Designing a minibinder against an antirestriction protein

How can a small protein cover oily side chains while also satisfying the amides, charges and backbone groups scattered among them? That is the problem posed by this site on an antirestriction protein from Gammaproteobacteria.

The target sequence: MITLAIRSPEELAELKGYSVQFESKIQTLNTDDCPITGIFKLFYEQNVFNVAKISDDYTGGQWKLDQGFWLLDSDQCFIVGNPNAMRNESLDAKSFSMFCSISALNILAWHYHNKGFSNLANLAIYGYHRACTQLEFENDVKVDVIRSLLD

The starting minibinder, 93 residues long: SSSVSPAELLERNLKYFFVMSFFFNFFPSFGMTEEEEEEKKRYGKKVKEIVKRAKKDDEFAKEVLELIRELREKRASKRTILEKVVEFAESKE

Predicted complex (target, then binder):
Amino acid sequence: MITLAIRSPEELAELKGYSVQFESKIQTLNTDDCPITGIFKLFYEQNVFNVAKISDDYTGGQWKLDQGFWLLDSDQCFIVGNPNAMRNESLDAKSFSMFCSISALNILAWHYHNKGFSNLANLAIYGYHRACTQLEFENDVKVDVIRSLLD
Amino acid sequence: SSSVSPAELLERNLKYFFVMSFFFNFFPSFGMTEEEEEEKKRYGKKVKEIVKRAKKDDEFAKEVLELIRELREKRASKRTILEKVVEFAESKE
């Protein structure tokens, strides 16, 4: 029972505020690191699609940005190899989407950090931590499996 | 403990490590240098070669999976695991 953390209306409201901030930032950010408005959102999206290719079951589809996650509109389940447990995992589309989104943010954070793009790296790190915190509030998602995959 | 062949398990493991190790850049003029792009392509090619070999050689596949398990137990990063697997495969050529 990993979701036993106490959750209050104030905490949920704060998380929604962070999601609005993050979504606004990724749409409007223009920095010396990257003078093209919206480029972070574009790389976030494209790296989500690239992580999704980890599953042979993924053949494309429609994604929507929702509360800081790219969510795949699908009724399909997705098999993902988990080297951290040496087994295959089966994820519903929402769980799969959240795994892909969190993984993409981690990839962006390391990439921008290694390039010295501090503003972009900090945004990716913020998005990553917010997404991991929000994952703990999800009731219909395989949180334990996602954590194992991310380890 | 599903009955998955060593080559199938290794293929999924290597997809995981490759995907997690590299930034995806669809605009060549942004995000990655030519050297970084070439390095990623080199690892991509090596992963495909390892999987192809593993499909023909169960013992090789099992050896690579054991290396991955050992490196995970030592808490090596995902990028380090990918690098060590490629080095191992090259030493066996």

All structures and binding outcomes here are computed predictions, not measurements. At the start, the binder meets the target mainly through its first helix and the following loop, with help from helices 2 and 3. Each candidate is made from and compared with the parent, the best design so far, and its substitutions carry forward only if it becomes the new parent. Target residues are always labelled as such; all others are the binder's.

Q: Is the candidate with R12->V and F27->W predicted to strengthen or weaken binding?

A: It is predicted to weaken it. In helix 1, valine keeps R12's contact with target G81 but loses target I79. In the loop, tryptophan keeps target L42 but loses target I39. Thinner packing is a plausible cause, though either substitution could be responsible.

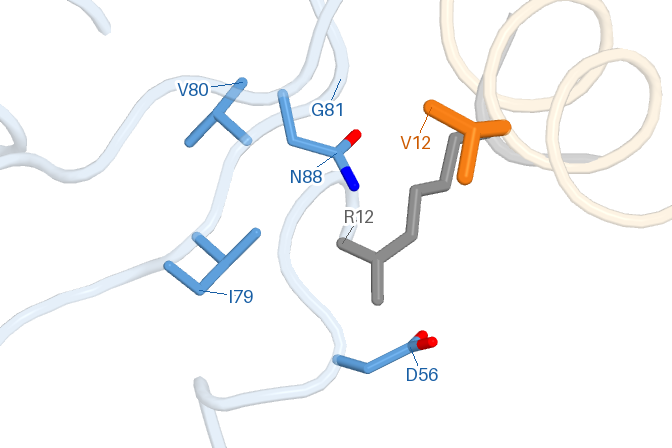
R12->V near target I79 and G81, with the old side chain gray, the new one orange and target residues blue. Throughout, dashed lines are the polar contacts of just the one model drawn; the discussion ignores those that don't recur across predictions.

Q: Is K15->L with R72->L a neutral change as far as binding goes?

A: Yes, it is predicted to be about neutral, and the parent stays. L15 trades a salt bridge to target D56 for packing on target I54, while R12 takes over the bridge, perhaps compensating. In helix 3, L72 still rests on target P83 and N84 but cannot hydrogen-bond to their backbone.

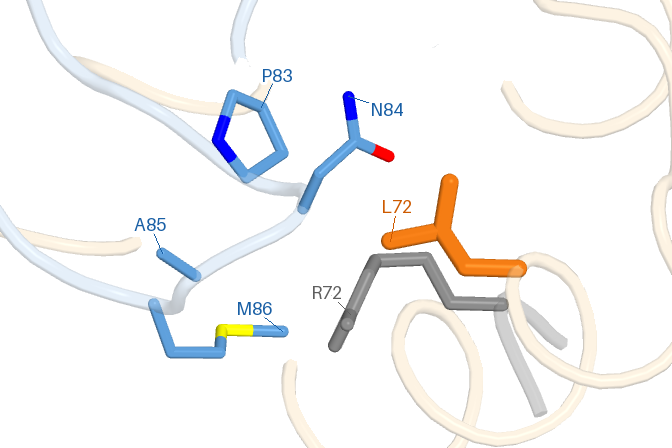
R72->L beside target P83 and N84.

Q: What is the binding consequence of L9->Q with S29->G?

A: Predicted binding is enhanced, and this candidate becomes the parent. L9, in helix 1, only grazes target N88, whereas glutamine hydrogen-bonds to it, a natural pairing of amides. V19 and M20 also replace Y16 against target I54. Loop position 29 has no lasting contact before or after, so the new bond is the more visible explanation, although glycine's flexibility may contribute.

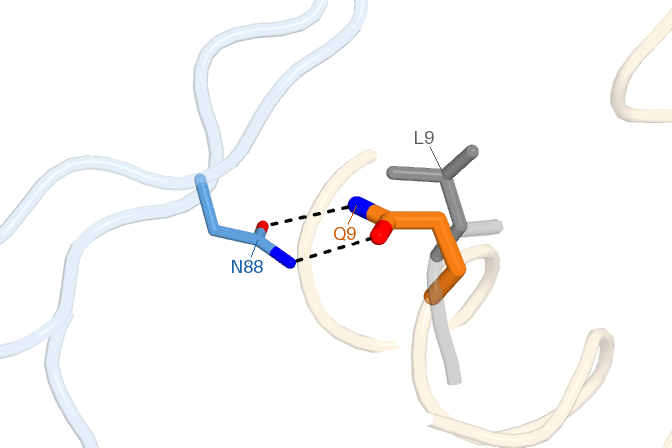
L9->Q beside target N88.

Q: Do S1->Q, Y16->Q and M32->L compromise recognition of the target?

A: Yes, predicted recognition is severely compromised. In this parent, Y16 of helix 1 hydrogen-bonds to target N84 and the backbone of target L149. Glutamine bonds to the backbone of target G81 instead, and Q9's bond to target N88 and R72's salt bridge to target D151 disappear. Positions 1 and 32 hardly engage the target either way, which casts suspicion on position 16.

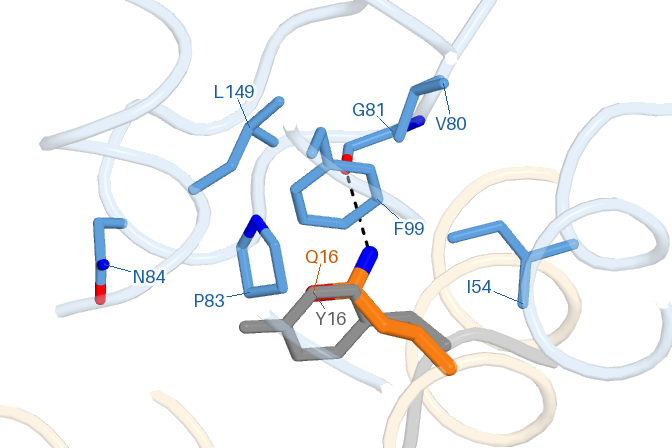
Y16->Q among target G81, P83, N84 and L149.

Q: Are Q9->N, Y16->F and F24->G together predicted to strengthen or weaken binding?

A: They are predicted to weaken it greatly. Asparagine, a carbon shorter than glutamine, no longer reaches target N88. F16 packs more widely, including on target F99, but lacks tyrosine's hydroxyl and its hydrogen bonds. In the loop, G24 keeps a backbone bond to target N47 while giving up packing on target Q46 and N50. Any of these losses could matter.

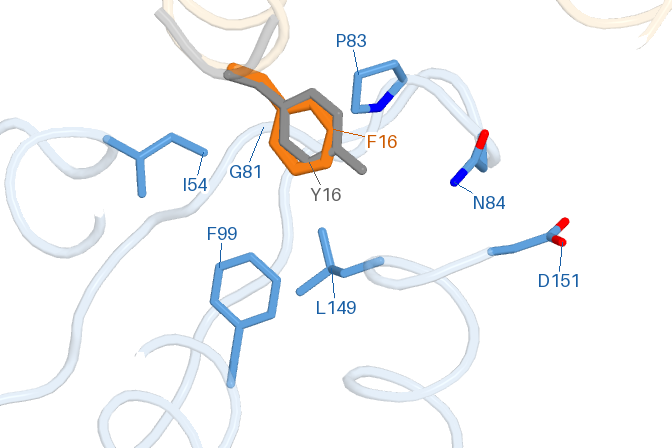
Y16->F among target I54, P83, F99 and L149.

Q: Is Q9->Y with K78->H neutral for binding?

A: No, it is predicted to be highly detrimental. Y9 lies along target M86, R87 and N88 and bonds to the backbone there, but the hydrogen bond to target N88 goes. In helix 4, H78 loses lysine's bond to the backbone of target D151. The broader contact at position 9 apparently fails to repay what is lost.

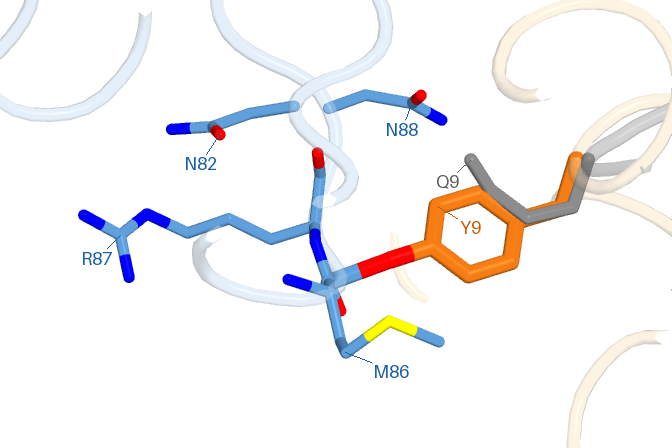
Q9->Y beside target M86, R87 and N88.

Q: How would you summarise the effect of N13->I, F23->G and K78->S on binding?

A: Predicted binding is essentially unaltered, so the parent stays. In helix 1, I13 extends its contacts beyond target P83 to target G81, N82 and M86. G23 surrenders the ring's packing on target F43, I107, L108 and H111 but gains a backbone bond to target N50, while S78 lets go of target D151. Gains and losses may cancel, though the binder also shifts position, blurring the comparison.

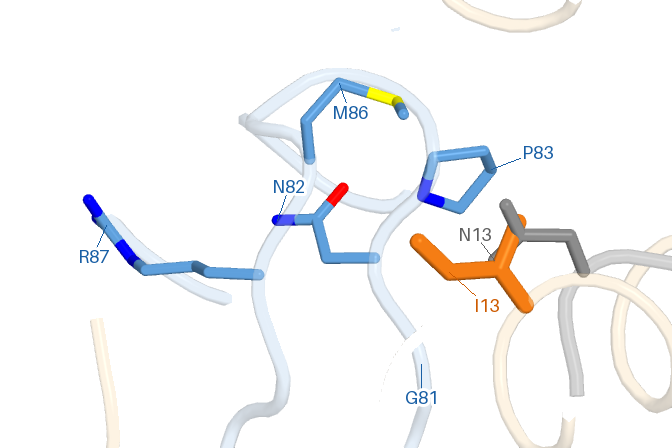
N13->I near target G81, N82, P83 and M86.

Q: Do R12->K, Y16->W and F30->Y compromise recognition?

A: Yes, modelled recognition suffers badly. Tryptophan packs on target I54, P83 and L149 without reproducing tyrosine's hydrogen bonds, suggesting that a larger ring is no replacement for them. K12 only brushes target N88, and Q9 loses its bond to that residue. In the loop, Y30 keeps target F43 but loses target I39.

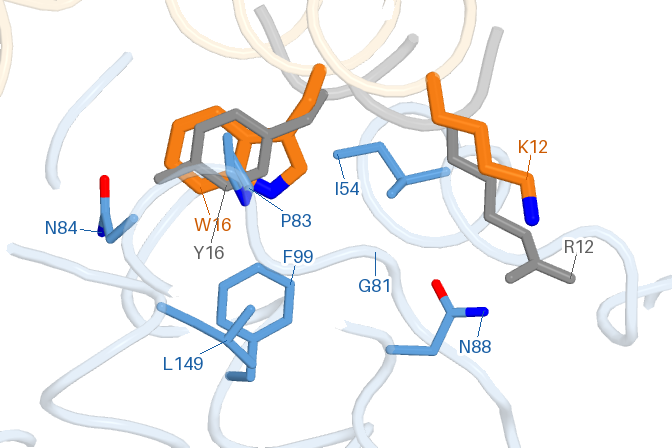
Y16->W and R12->K with target I54, P83, N88 and L149.

Q: Should Y16->F with R69->Y strengthen or weaken binding?

A: It is predicted to weaken it. Position 69, in helix 3, rests on target M86 with either side chain. F16 again loses the hydrogen bonds to target N84 and L149, and M20 moves from target I54 to target F99. The missing hydroxyl is the likeliest cause, although it is not tested alone.

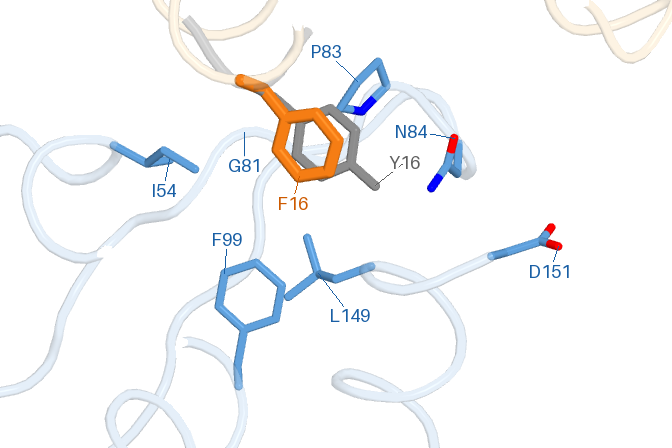
Y16->F near target P83, N84 and L149.

Q: Is the combination of N13->I, F23->A and F24->V a neutral change?

A: No, it is predicted to be beneficial, and this candidate becomes the parent. I13 offers a nonpolar surface to target P83 and M86. A23 touches target I107 and bonds through its backbone to target N50. V24 leaves target Q46, N47 and N50 for target F43 and H111, previously covered by F23, and M20 gains target I107. Smaller side chains seem to let the loop settle differently, but no single substitution can claim the gain.

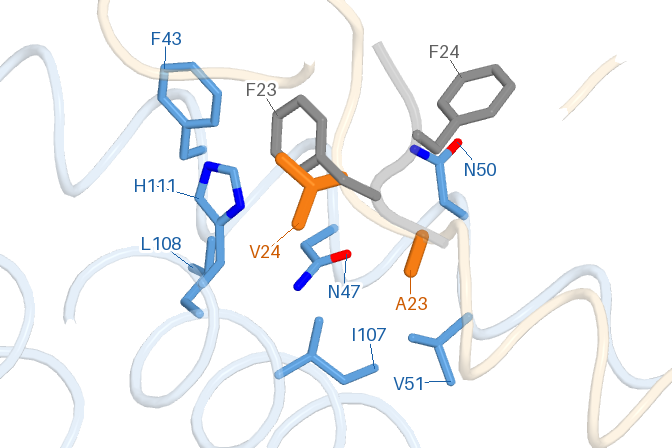
F23->A and F24->V near target F43, N50, I107 and H111, with the old binder laid onto the new pose.

Q: What do Y16->F, A23->F and V24->F together mean for binding?

A: Predicted binding is sharply reduced. The restored loop rings return to roughly their former places, while M20 loses target I54 and I107, and N25 loses its bond to target Q46. F16 forfeits the bond to the backbone of target L149. The candidate probably pays both for undoing the loop arrangement and for removing the hydroxyl.

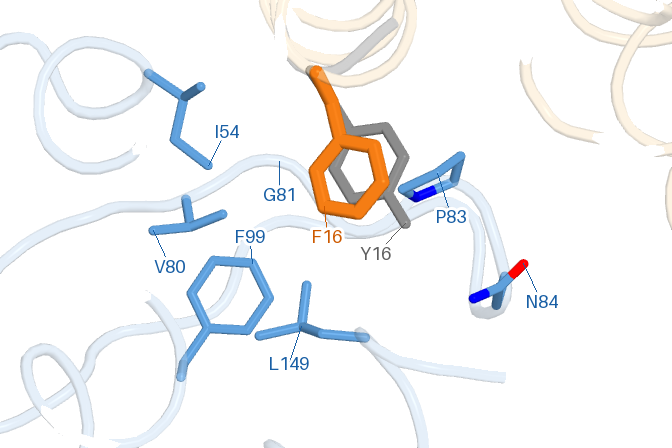
Y16->F among target I54, V80, P83, F99 and L149.

Q: Does R12->W with M20->W compromise recognition?

A: Yes, predicted recognition is much poorer. W12 touches target G81 in place of target I79, and W20 leaves target I54 while reaching target W110 and H111. The binder shifts, parting I13 from target M86 and V24 from target F43, and breaking Y16's bond to target L149. The added bulk may push helix 1 out of its seat.

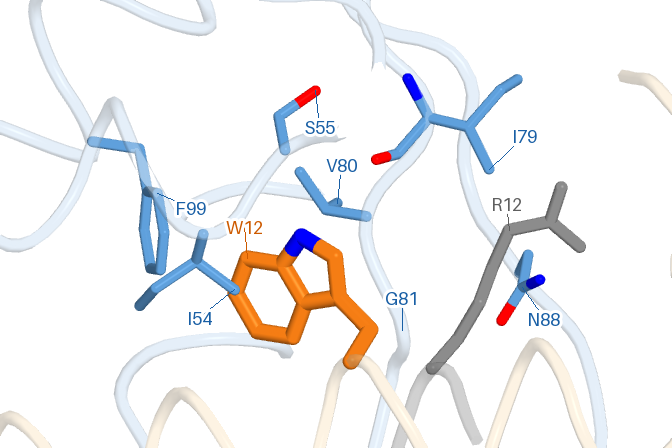
R12->W near target I79, G81 and N88.

Q: Is V19->L with A23->I expected to strengthen or weaken binding?

A: It is expected to weaken it greatly. Both larger side chains find new partners, target K53 for L19 and target V51 for I23. Yet position 23 loses its backbone bond to target N50, M20 loses target I54 and I107, and V24 loses target F43. The end of helix 1 seems to have little room to spare.

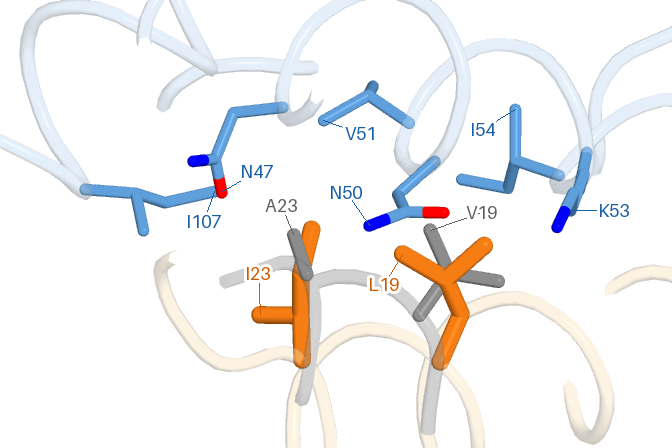
A23->I and V19->L with target N50, V51, K53 and I107.

Q: Is Y16->V with R72->L neutral as far as binding goes?

A: No, it is computed to be very detrimental. Valine touches target G81 and P83 but loses target I54 and the bond to target L149. L72 gives up hydrogen bonds to target N84 and D151, and the salt bridge to the latter. R72->L appears in an earlier neutral candidate, which points toward position 16, but the arginine has more to lose in this parent.

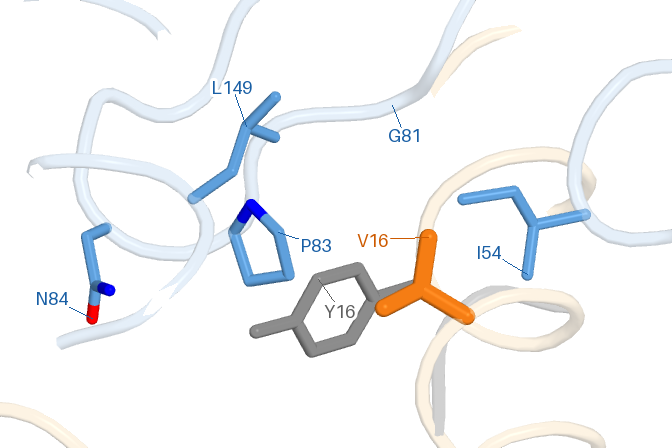
Y16->V among target I54, G81, P83 and L149.

Q: In brief, how does A23->R with I68->R affect binding?

A: Predicted binding is greatly reduced. The complex cannot be modelled reliably, so contacts cannot explain the result. In the parent, A23 sits against target I107, and I68 of helix 3 skims target P83 and M86. Long, charged side chains might suit neither nonpolar spot, but that is conjecture.

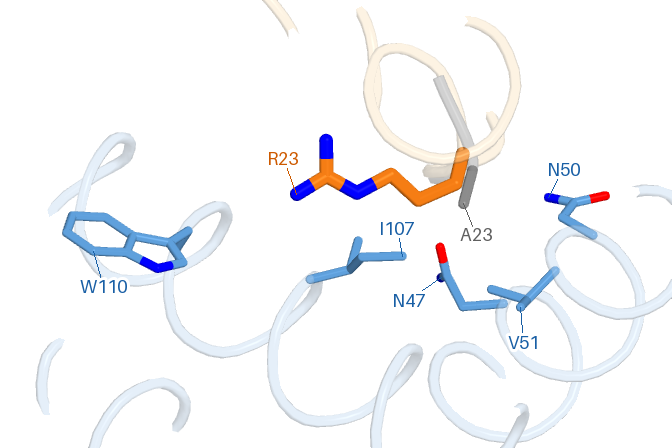
A23->R with target N50, V51, I107 and W110.

Q: Do Q9->S, N25->D and E36->Q compromise recognition?

A: Yes, predicted recognition falls steeply. The short serine loses the bond to target N88, and uncharged Q36, in helix 2, loses the salt bridge to target K115. D25 exchanges hydrogen bonds with target Q46 and N50 for bonds with target N47 and H111. A23 also loses its bond to target N50, and V24 leaves target F43, so a disturbed loop may add to the cost.

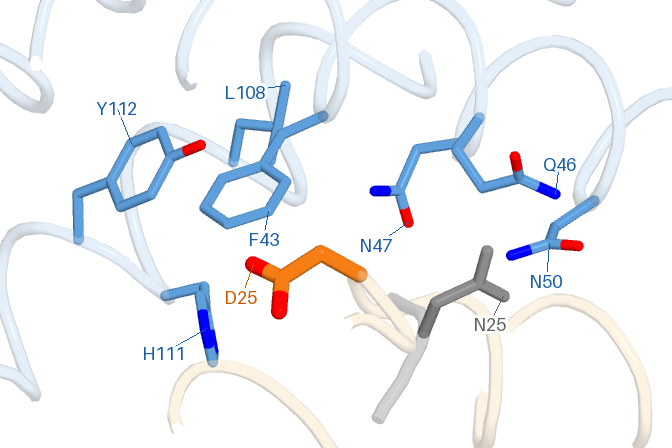
N25->D among target Q46, N47, N50 and H111.

Q: Are A23->N, V24->F and N25->F predicted to strengthen or weaken binding?

A: They are predicted to weaken it. N23 preserves alanine's contacts, but F24 holds only target H111. F25 packs on target F43 and Q46 at the expense of asparagine's hydrogen bonds. M20 loses target I54 and I107, and F30 loses target I39, suggesting that extra bulk in the loop unsettles its neighbours.

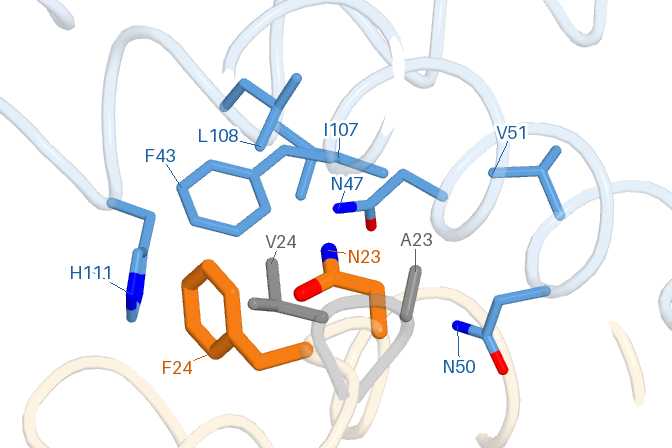
V24->F and A23->N near target F43, N50, I107 and H111.

The best design carries L9->Q, N13->I, F23->A, F24->V and S29->G. Its interface is modelled with confidence, and it is predicted to bind far better than the start.

Its sequence: SSSVSPAEQLERILKYFFVMSFAVNFFPGFGMTEEEEEEKKRYGKKVKEIVKRAKKDDEFAKEVLELIRELREKRASKRTILEKVVEFAESKE

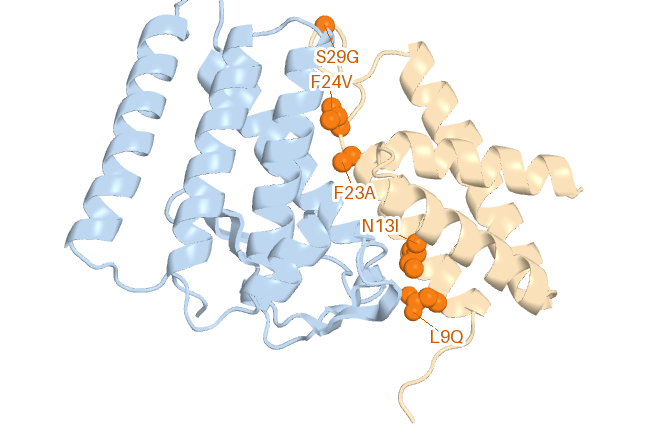
The whole final complex, with the target pale blue, the binder pale orange and side chains that differ from the start as orange spheres.

What does this target want from a binder? Because the substitutions come in groups, each preference is an inference. In helix 1, the predictions most consistently favor tyrosine at 16, with its ring on target I54 and P83 and a hydrogen bond to the backbone of target L149; every candidate that replaces it fares worse. They also favor glutamine at 9 to reach target N88, isoleucine at 13 against target P83 and M86, and the moderately sized, nonpolar V19 and M20 across target V51, I54 and I107.

In the loop, the predictions favor a small residue at 23, valine at 24 against target F43 and H111, and asparagine at 25 for target Q46 and N50, with F30 covering the nonpolar patch around target I39. Salt bridges from E36 to target K115, and from R72 and R75 to target D151, complete the modelled interface, though their separate worth is untested. The predictions argue against adding bulk at 19, 20 or 23 through 25, and against trading a well-placed hydrogen bond for broader packing.